The target was an HMA domain-containing protein from the Parcubacteria group, and the sequence shown may be only one domain of it. Domains of this family are best known for binding metal ions.

Target sequence: MRSAGWRKRKYSSSLQSNMQVPDPKNFMSLIKFKIEGFHCEACVKVAKMKLGKLTDVSELEINSDGKGKIVSAREIGISEINQALLETGYKAELS

The binder was an antibody Fv, a heavy chain (H:) paired with a light chain (L:), each numbered sequentially from its first residue.

Starting binder, heavy then light chain: VH: EVQLVESGGGLVKPGGSLKLSCAASGFTLLHYKMSWVRQSPEKRLEWVAEVKAFDGEKYYPDTLTGRFTISRDNAKNTLYLEMTSLRSEDTAMYYCASRNVLEWYWGQGTLVTVSA VL: DIVMTQSPSSLAVSVGEKVTMSCRSSQSLFDEDDFTDKLAWFQQKPGQSPKMLIYWADILASGVPDRFTGSGSGTDFTLTISSVQAEDLAVYYCKQLSPPGTFGGGTKLEIK

This is the structural model for those sequences.
């Protein structure tokens, strides 16, 4: 979906595939999960605040249906996600 | 501590070029979304370029298409803004900014003056 | 194209007074996918760079005093300072968080 006034402009010199093995310092990790226990609109904000405090997180998505994604500079596993959510009563599982 | 230090601003004539630098310390620049934001003498704030964490996708407002290029050097932990065909309306304080999910950091800015 | 309109353009108050300022967007900033309003407030003190105060309309950024409160949803948003302090002298900007990331024109707060 395109929003007005914004245009994505890819760097044109990369017309070919840019599949590169990351440098260890450039490590990127992705984990997808599902959070159970959501019953209100505020639940998403609370979960985003708790998970957003995890170190080395560059991108965090949590939808109203509990589907989540973390992009990070280190491996973040489901146990660490659940530890961050402990006070909320929400529980996450791999999806 | 997190710091962003801009440099490379100065006086340049219309039609000229400048390359701004933003040296990052206290964090790895590649891991964050990085932006350039400028502030005109009238105090209007305008986002002018952005690069995503990791994959490096670059975004620009349509009004600046083709004149400004954002780039980064991960080995030097430094962000750049290459500006060409400068006009008087490009006169502004140029800030480097980084953001993660919950936090935004800004440098102190570097002044660019475009004048005959 | 989303236009961000702030009012008033300036105001002056005494220390201890309550201040309210407004930000309106030409389109709703509420995102149904994650139930958040994509609106932030920034403070710029004289001679300094901007600093984020509030994100997602009403969430206080780290280290920001709780006298600052964000409210509103959709197209109408409010920043409130419950008891103004001398160090609150600044220009306050609202900003759309989604691309294109448009800023409002600012509200200048002066201390009498």
């Amino acid at each position: 979906m395109r929003s007005a006034g914004w245009r994505k402009r890819k760097y044109s010199s990369s017309l070919q595939s840019n599949m590169q093995v990351p440098d260890p310092k450039n490590f990127m990790s992705l984990i997808k999960f599902k959070i159970e226990g959501f019953h209100c609109e505020a639940c998403v904000k609370v979960a985003k605040m708790k998970l957003g405090k995890l170190t080395d997180v560059s991108e965090l998505e949590i939808n109203s249906d509990g589907k989540g994604k973390i992009v990070s500079a280190r491996e973040i596993g489901i146990s660490e996600i659940n530890q961050a959510l402990l006070e909320t009563g929400y529980k996450a599982e791999l999806s | 501590e997190v710091q962003l230090v801009e440099s490379g601003g100065g006086l340049v004539k219309p039609g000229g070029s400048l390359k701004l630098s933003c040296a990052a310390s206290g964090f790895t620049l590649l891991h964050y979304k990085m932006s350039w934001v400028r502030q005109s003498p009238e105090k209007r704030l305008e986002w002018v370029a952005e690069v995503k964490a990791f994959d490096g996708e670059k975004y620009y407002p349509d009004t600046l298409t083709g004149r400004f290029t954002i780039s980064r050097d991960n080995a030097k932990n430094t962000l750049y803004l290459e500006m060409t065909s400068l006009r008087s309306e490009d006169t502004a304080m140029y800030y480097c900014a980084s953001r993660n999910v919950l936090e935004w950091y800004w440098g102190q800015g570097t002044l660019v003056t475009v004048s005959a | 194209d989303i236009v961000m309109t702030q009012s008033p353009s300036s105001l002056a108050v005494s220390v201890g007074e309550k201040v309210t300022m407004s930000c309106r967007s030409s389109q709703s900033l509420f995102d149904e996918d994650d139930f958040t309003d994509k609106l932030a407030w920034f403070q710029q003190k004289p001679g300094q760079s901007p600093k984020m105060l509030i994100y997602w309309a009403d969430i206080l950024a780290s280290g920001v005093p709780d006298r600052f409160t964000g409210s509103g949803s959709g197209t109408d948003f409010t920043l409130t300072i419950s008891s103004v302090q001398a160090e609150d002298l600044a220009v306050y900007y609202c900003k759309q968080l989604s691309p294109p990331g448009t800023f409002g024109g600012g509200t200048k707060l002066e201390i009498k």

The site was rich in positive charge. It took in a strand from Trp6 to Arg9, a loop and helix end around Lys25 to Met28, and a helix displaying Lys45, Lys48, Met49 and Lys53. In the starting model, H:Glu57 paired with target Lys8, L:Asp34 with Lys48 and L:Asp58 with Lys45, while H:Leu102 lay against the helix. All structures and binding effects described here were computed, not measured in a laboratory.

The first mutant carried H:H31I in CDR-H1 and L:D34Y in CDR-L1. The side chain of H:His31 had hydrogen-bonded to the backbone of target Lys25 and rested on Ala73; L:Asp34 had formed a salt bridge with Lys48. The mutant was predicted to lose a great deal of affinity, and the starting design remained the current lead. No dependable placement of either new side chain emerged. A likely reason is that isoleucine cannot hydrogen-bond through its side chain and tyrosine brings no negative charge for the lysine.

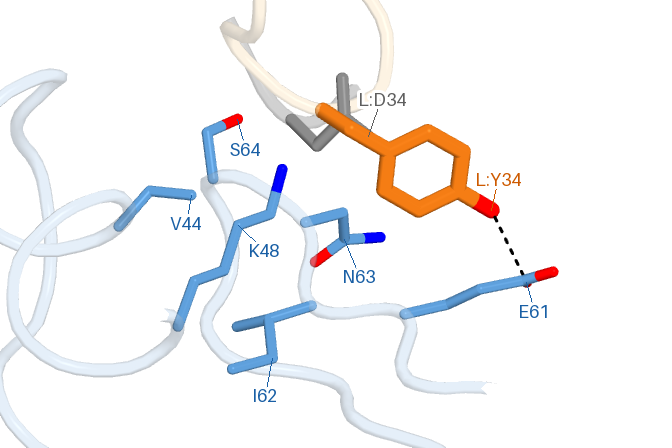
L:D34Y, with the old side chain in gray, the new one in orange and target residues including Lys48 and Ser64 in blue. The close-ups each come from a single predicted structure, whose polar contacts are dashed; some don't hold up in repeat predictions, and the text doesn't count them.

Next came H:F54V in CDR-H2 with L:P100R in CDR-L3. H:Phe54 had touched target Met28, Ser58, Val71 and Ala73, and L:Pro100 had covered Trp6. When the pair was modelled, the complex was essentially unaffected, and the lead stayed. H:Val54 kept only Met28 and L:Arg100 found no lasting partner, though L:Ile59 gained Lys45. That gain may have offset the losses.

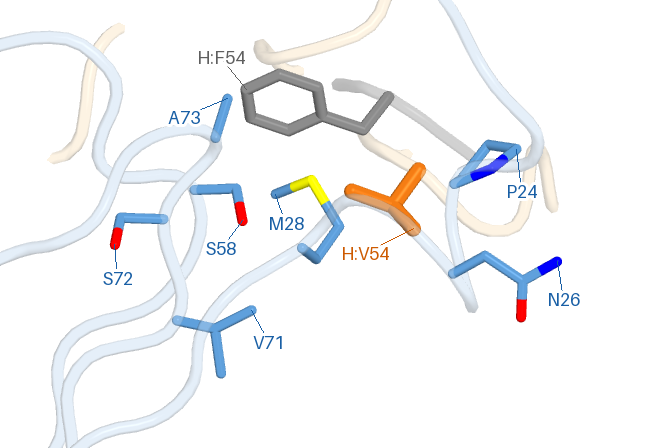
H:F54V, drawn with target residues including Met28, Ser58, Val71 and Ala73.

The following mutant combined H:L102Y in CDR-H3 with L:Y55M in the light-chain framework. H:Leu102 had packed against target Met49, Gly52 and Lys53, while L:Tyr55 only grazed Met49. Predicted binding was weaker than in the current lead, which was kept. The new side chains could not be placed reliably. Tyrosine's extra bulk may have suited the helix poorly, but the two substitutions were not separated.

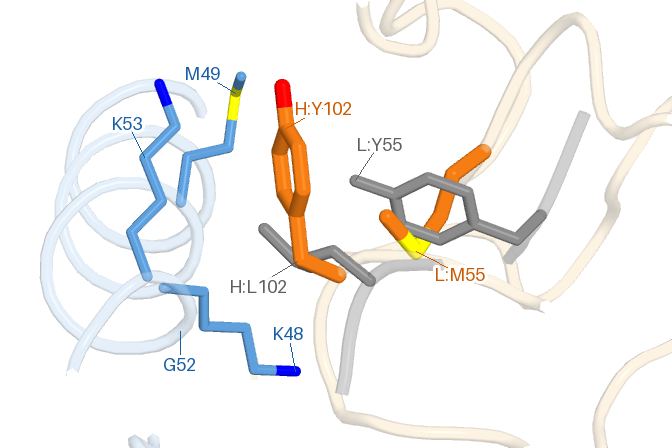
H:L102Y and L:Y55M, drawn with target Lys48, Met49, Gly52 and Lys53.

Then H:L30I in CDR-H1 was paired with L:P100V. H:Leu30 had sat on target Asn26, and L:Pro100 again on Trp6. The mutant was predicted to keep the lead's affinity, so nothing was carried forward. H:Ile30 lost its steady contact, whereas L:Val100 still covered Trp6. Both positions had stayed hydrophobic, which probably limited the change.

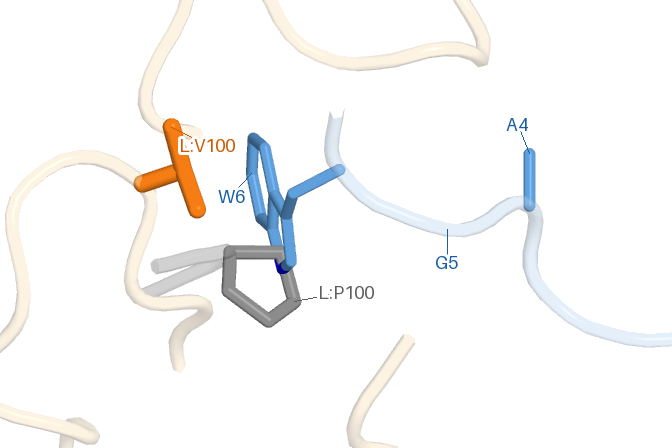
L:P100V, drawn with target Ala4, Gly5 and Trp6.

Another mutant joined H:L30F with L:T36I, the latter in CDR-L1. H:Leu30 had touched target Asn26 and L:Thr36 had touched Lys45. The modelled complex was stabilized, and this pair became the current lead. H:Phe30 stayed on Asn26, L:Ile36 reached both Lys45 and Lys48, and L:Ile59 picked up Lys45. The larger hydrophobic side chains probably covered more of the target, including the carbon chains of its lysines, but credit belongs to the pair.

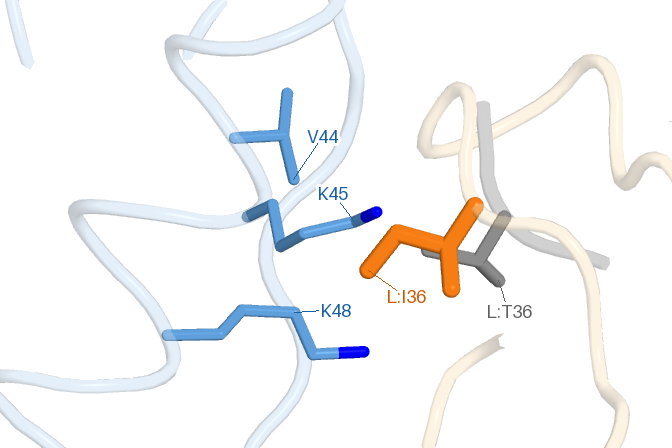
L:T36I, drawn with target Val44, Lys45 and Lys48.

On that lead, H:L102N was combined with L:I59S in CDR-L2. H:Leu102 now packed on target Gly52 and Lys53, and L:Ile59 on Lys45 and Met49. Binding was predicted to be far weaker than in the lead, which stood. Neither replacement settled into a trustworthy position. Two hydrophobic side chains had given way to smaller or more polar ones, a plausible cause of the loss.

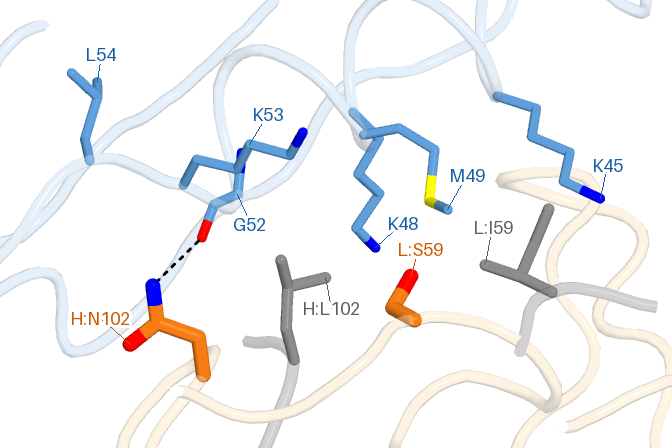
H:L102N and L:I59S, drawn with target residues including Lys45, Met49, Gly52 and Lys53.

The same two positions were then changed more gently, to H:L102T and L:I59V. The old leucine touched target Gly52 and Lys53; the old isoleucine touched Lys45 and Met49. This mutant was expected to hold the lead's affinity, and the lead did not change. H:Thr102 kept Gly52 but not Lys53, while L:Val59 kept both its partners. The methyl groups that threonine and valine retain may explain the tolerance.

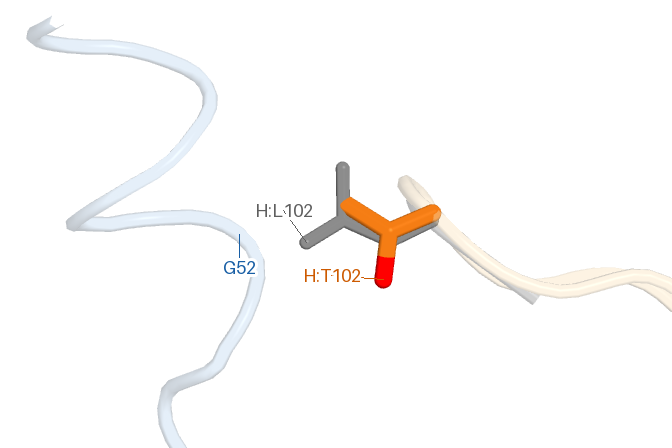
H:L102T, with the old binder laid onto the new pose beside target Gly52.

H:F30L was tried next alongside L:D34M. H:Phe30 rested on target Asn26, and L:Asp34 held its salt bridge with Lys48. The complex was predicted to be strongly destabilized, and the lead was retained. Neither new side chain had a reliable pose. Methionine, being uncharged, could not replace the salt bridge, which is the likelier source of the damage.

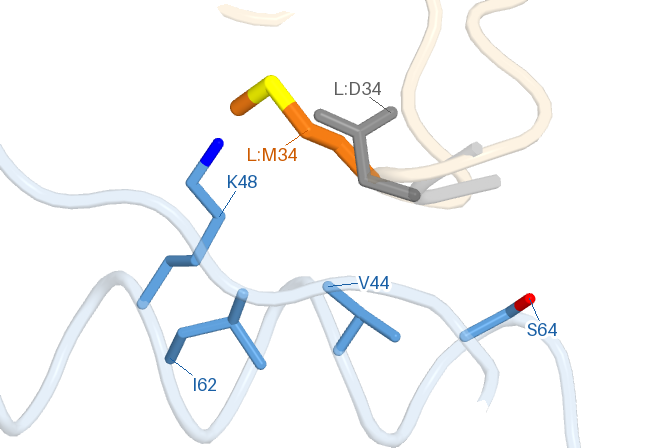
L:D34M, with the variant laid onto the earlier design's pose near target Val44, Lys48, Ile62 and Ser64.

H:F30L returned, now with L:I36L. H:Phe30 had touched target Asn26, and L:Ile36 had touched Lys45 and Lys48. Predicted binding was about as strong as in the lead, which remained in place. Both leucines kept those contacts. The pose shifted: H:Phe54 gained Ser72 and Ala73, L:Pro99 gained Trp6, and the backbone of L:Trp56 lost its hydrogen bond to Lys45. The like-for-like hydrophobic exchanges probably explain the small net effect.

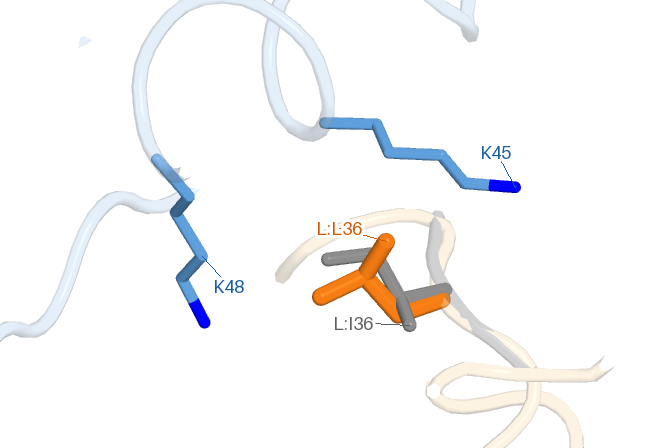
L:I36L, with the old binder laid onto the new pose beside target Lys45 and Lys48.

A further mutant paired H:L102Y with L:I36D. The leucine had packed on target Gly52 and Lys53, the isoleucine on Lys45 and Lys48. A large loss of affinity was predicted, and the lead was unchanged. No dependable pose was found for either residue. Aspartate could in principle attract lysines, but it gave up the hydrophobic cover of isoleucine, and tyrosine again brought bulk at H:102.

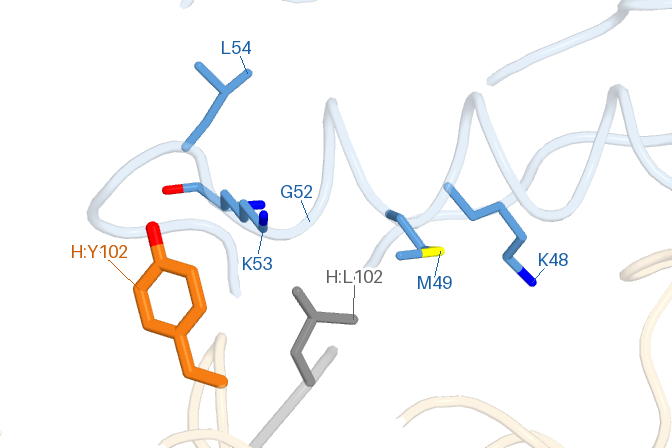
H:L102Y, with the variant laid onto the earlier design's pose near target residues including Met49, Gly52 and Lys53.

Two asparagines came next, H:T28N in CDR-H1 and L:D31N in CDR-L1. H:Thr28 had packed on target Lys25; L:Asp31 had no lasting contact. The modelled complex was stabilized, and this mutant became the current lead. Yet H:Asn28 merely brushed Lys25, and L:Asn31 still touched nothing steadily. The contacts do not explain the gain.

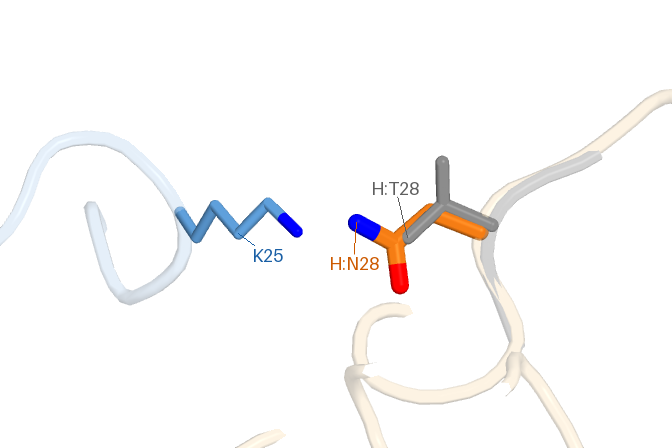
H:T28N, with the old binder laid onto the new pose beside target Lys25.

Onto this lead went H:F54L in CDR-H2 and H:N100R in CDR-H3. H:Phe54 touched target Met28, Ser58, Val71 and Ala73, while H:Asn100 only skimmed Val57. The predicted bond with the target was stronger than in the lead, so both substitutions were carried forward. H:Leu54 kept just Met28, and H:Arg100 still skimmed Val57. Nearby, H:Asn28 gained a hydrogen bond to Asn26, and H:His31 packed on Asn26 and hydrogen-bonded to the backbone of Phe27. The smaller leucine may have let CDR-H1 settle better, though the pair was never split.

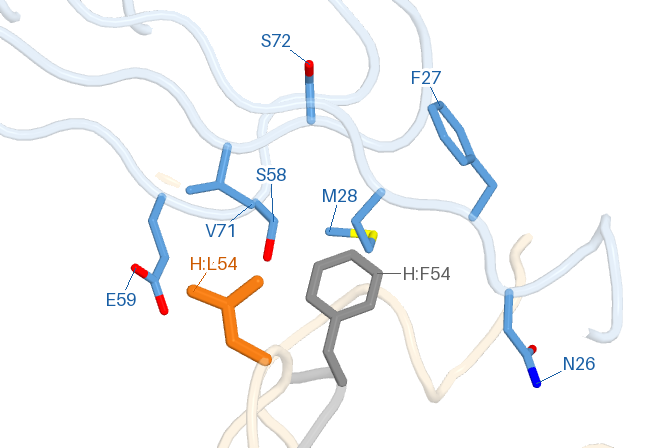
H:F54L, drawn with target residues including Asn26, Phe27, Met28 and Ser58.

L:Q27L and L:I59L followed, in CDR-L1 and CDR-L2. L:Gln27 had no steady partner; L:Ile59 packed on target Lys45 and Met49. The mutant was predicted to match the lead's affinity, and the lead stayed. L:Leu27 remained without contact, and L:Leu59 kept both partners, as expected for a side chain of the same size and character.

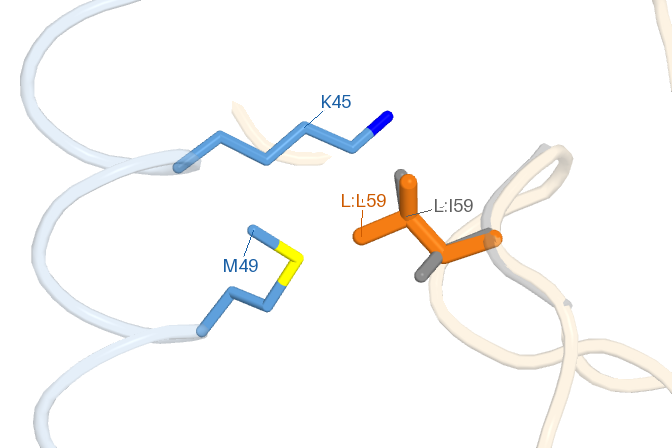
L:I59L, drawn with target Lys45 and Met49.

The next mutant carried L:F35Y and L:D58R. L:Phe35 lay on target Glu41 and Ser64, and L:Asp58 formed a salt bridge with Lys45. The complex was predicted to be strongly destabilized, leaving the lead in place. L:Tyr35 kept its contacts, but L:Arg58 now sat near Lys45 with the same charge. Contacts from H:Leu102 to Lys53 and from L:Trp56 and L:Ile59 to Lys45 also disappeared. Charge repulsion is the likeliest reason.

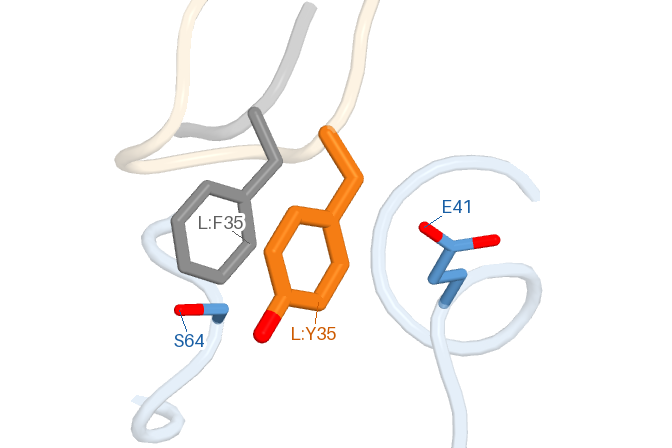
L:F35Y, drawn with target Glu41 and Ser64.

Then H:H31Y was joined to H:L102I. The side chain of H:His31 hydrogen-bonded to the backbone of target Lys25 and Phe27 and packed on Asn26, Met28 and Ala73; H:Leu102 touched Gly52 and Lys53. Binding was predicted to be weaker than in the lead, which was kept. H:Tyr31 held Phe27 but lost the bond to Lys25, while H:Ile102 kept both contacts. The pose moved, and H:Asn28 lost Asn26, H:Trp47 lost Trp6 and H:Tyr59 lost Lys8. Tyrosine's larger size may have disturbed the fit.

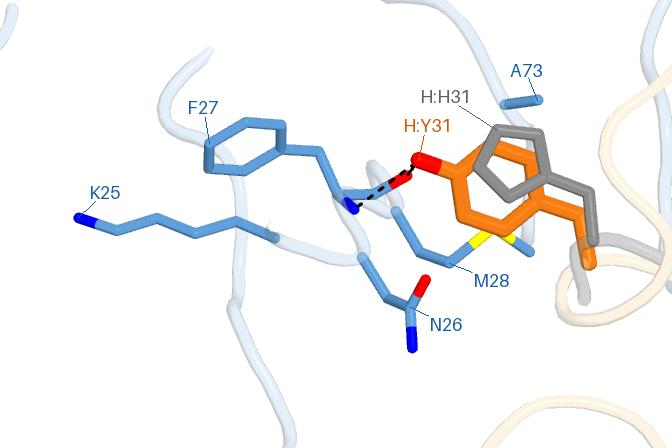
H:H31Y, drawn with target Lys25, Asn26, Phe27, Met28 and Ala73.

H:Y32V in CDR-H1 was tested with L:D34L. H:Tyr32 packed on target Ser58, and L:Asp34 paired with Lys48. The mutant was predicted to lose much of its affinity, and the lead held. Neither side chain could be placed with assurance. Leucine, like methionine and tyrosine before it, left Lys48 without its opposite charge.

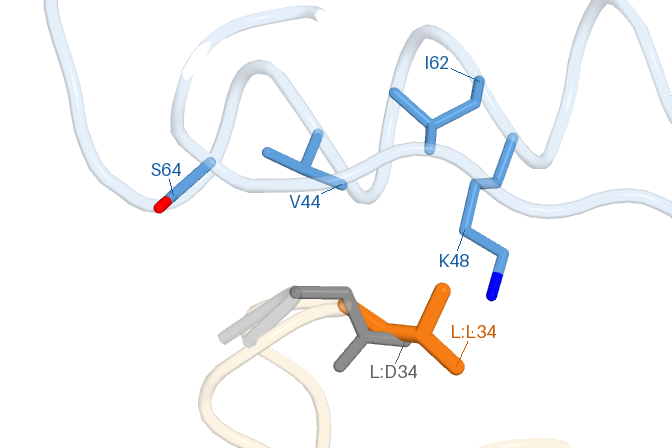
L:D34L, with the variant laid onto the earlier design's pose near target Val44, Lys48, Ile62 and Ser64.

H:Y32N was also modelled, together with H:Y59R in CDR-H2. H:Tyr32 touched target Ser58, and H:Tyr59 covered Trp6 and Lys8. The complex was predicted to be severely destabilized, and the lead was not replaced. Both new residues lacked steady contacts. The pose shifted, costing H:Asn28 its bond to Asn26, H:His31 its contact with Met28 and H:Trp47 its contact with Trp6. Losing two aromatic side chains, one to a positive charge near Lys8, probably hurt.

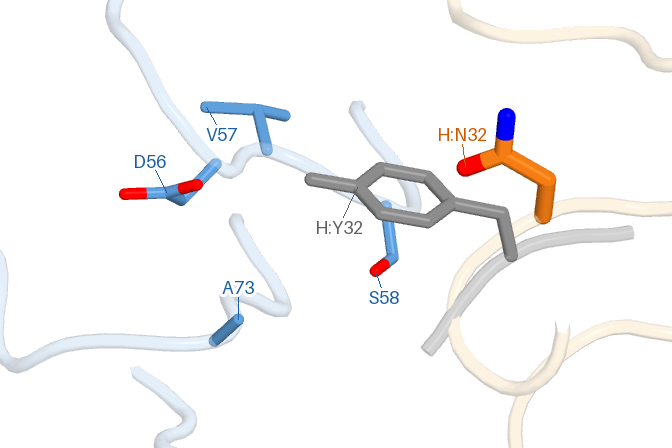
H:Y32N, drawn with target Asp56, Val57, Ser58 and Ala73.

The best design overall was therefore the lead carrying H:T28N, H:L30F, H:F54L, H:N100R, L:D31N and L:T36I. Its predicted binding was far stronger than the starting design's.

Best design, heavy then light chain: VH: EVQLVESGGGLVKPGGSLKLSCAASGFNLFHYKMSWVRQSPEKRLEWVAEVKALDGEKYYPDTLTGRFTISRDNAKNTLYLEMTSLRSEDTAMYYCASRRVLEWYWGQGTLVTVSA VL: DIVMTQSPSSLAVSVGEKVTMSCRSSQSLFNEDDFIDKLAWFQQKPGQSPKMLIYWADILASGVPDRFTGSGSGTDFTLTISSVQAEDLAVYYCKQLSPPGTFGGGTKLEIK

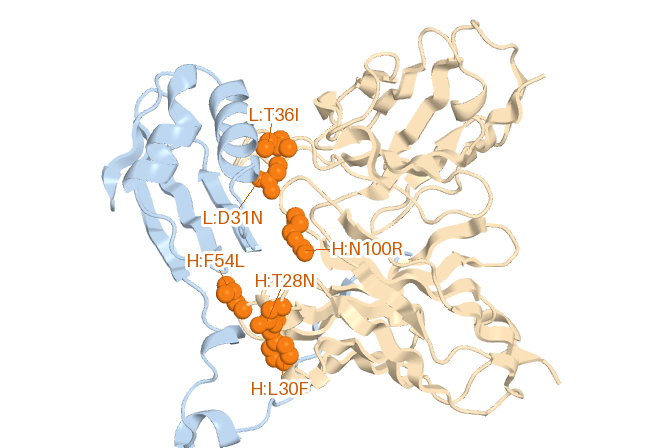
The whole complex, with the target in pale blue, the binder in pale orange and the side chains that differ from the start as orange spheres.

What, then, did this target seem to want? The predictions favored negative charge facing its lysines. L:Asp34 opposite Lys48 was the clearest case: three uncharged replacements each came with a large predicted loss, though always beside a second substitution. L:Asp58 opposite Lys45 looked similar, on the strength of one double mutant. H:Glu57, paired with Lys8, was never varied.

Between those charges, the predictions favored hydrophobic cover. L:59 accepted isoleucine, valine or leucine, but serine appeared only in a failing pair. L:36 accepted isoleucine or leucine, and aspartate there coincided with a large loss. H:102 favored leucine, tolerated threonine, and fared badly in pairs with tyrosine or asparagine; isoleucine kept its contacts, but in a weaker pair.

On the heavy chain, histidine at H:31 and tyrosines at H:32 and H:59 looked worth keeping, although no single substitution proved it. H:54 could be smaller than phenylalanine, and H:30 accepted several hydrophobic side chains. L:100 tolerated change. The advice the predictions support is to keep the acids opposite the lysines, keep greasy side chains over the helix, and avoid adding positive charge beside Lys8 or Lys45.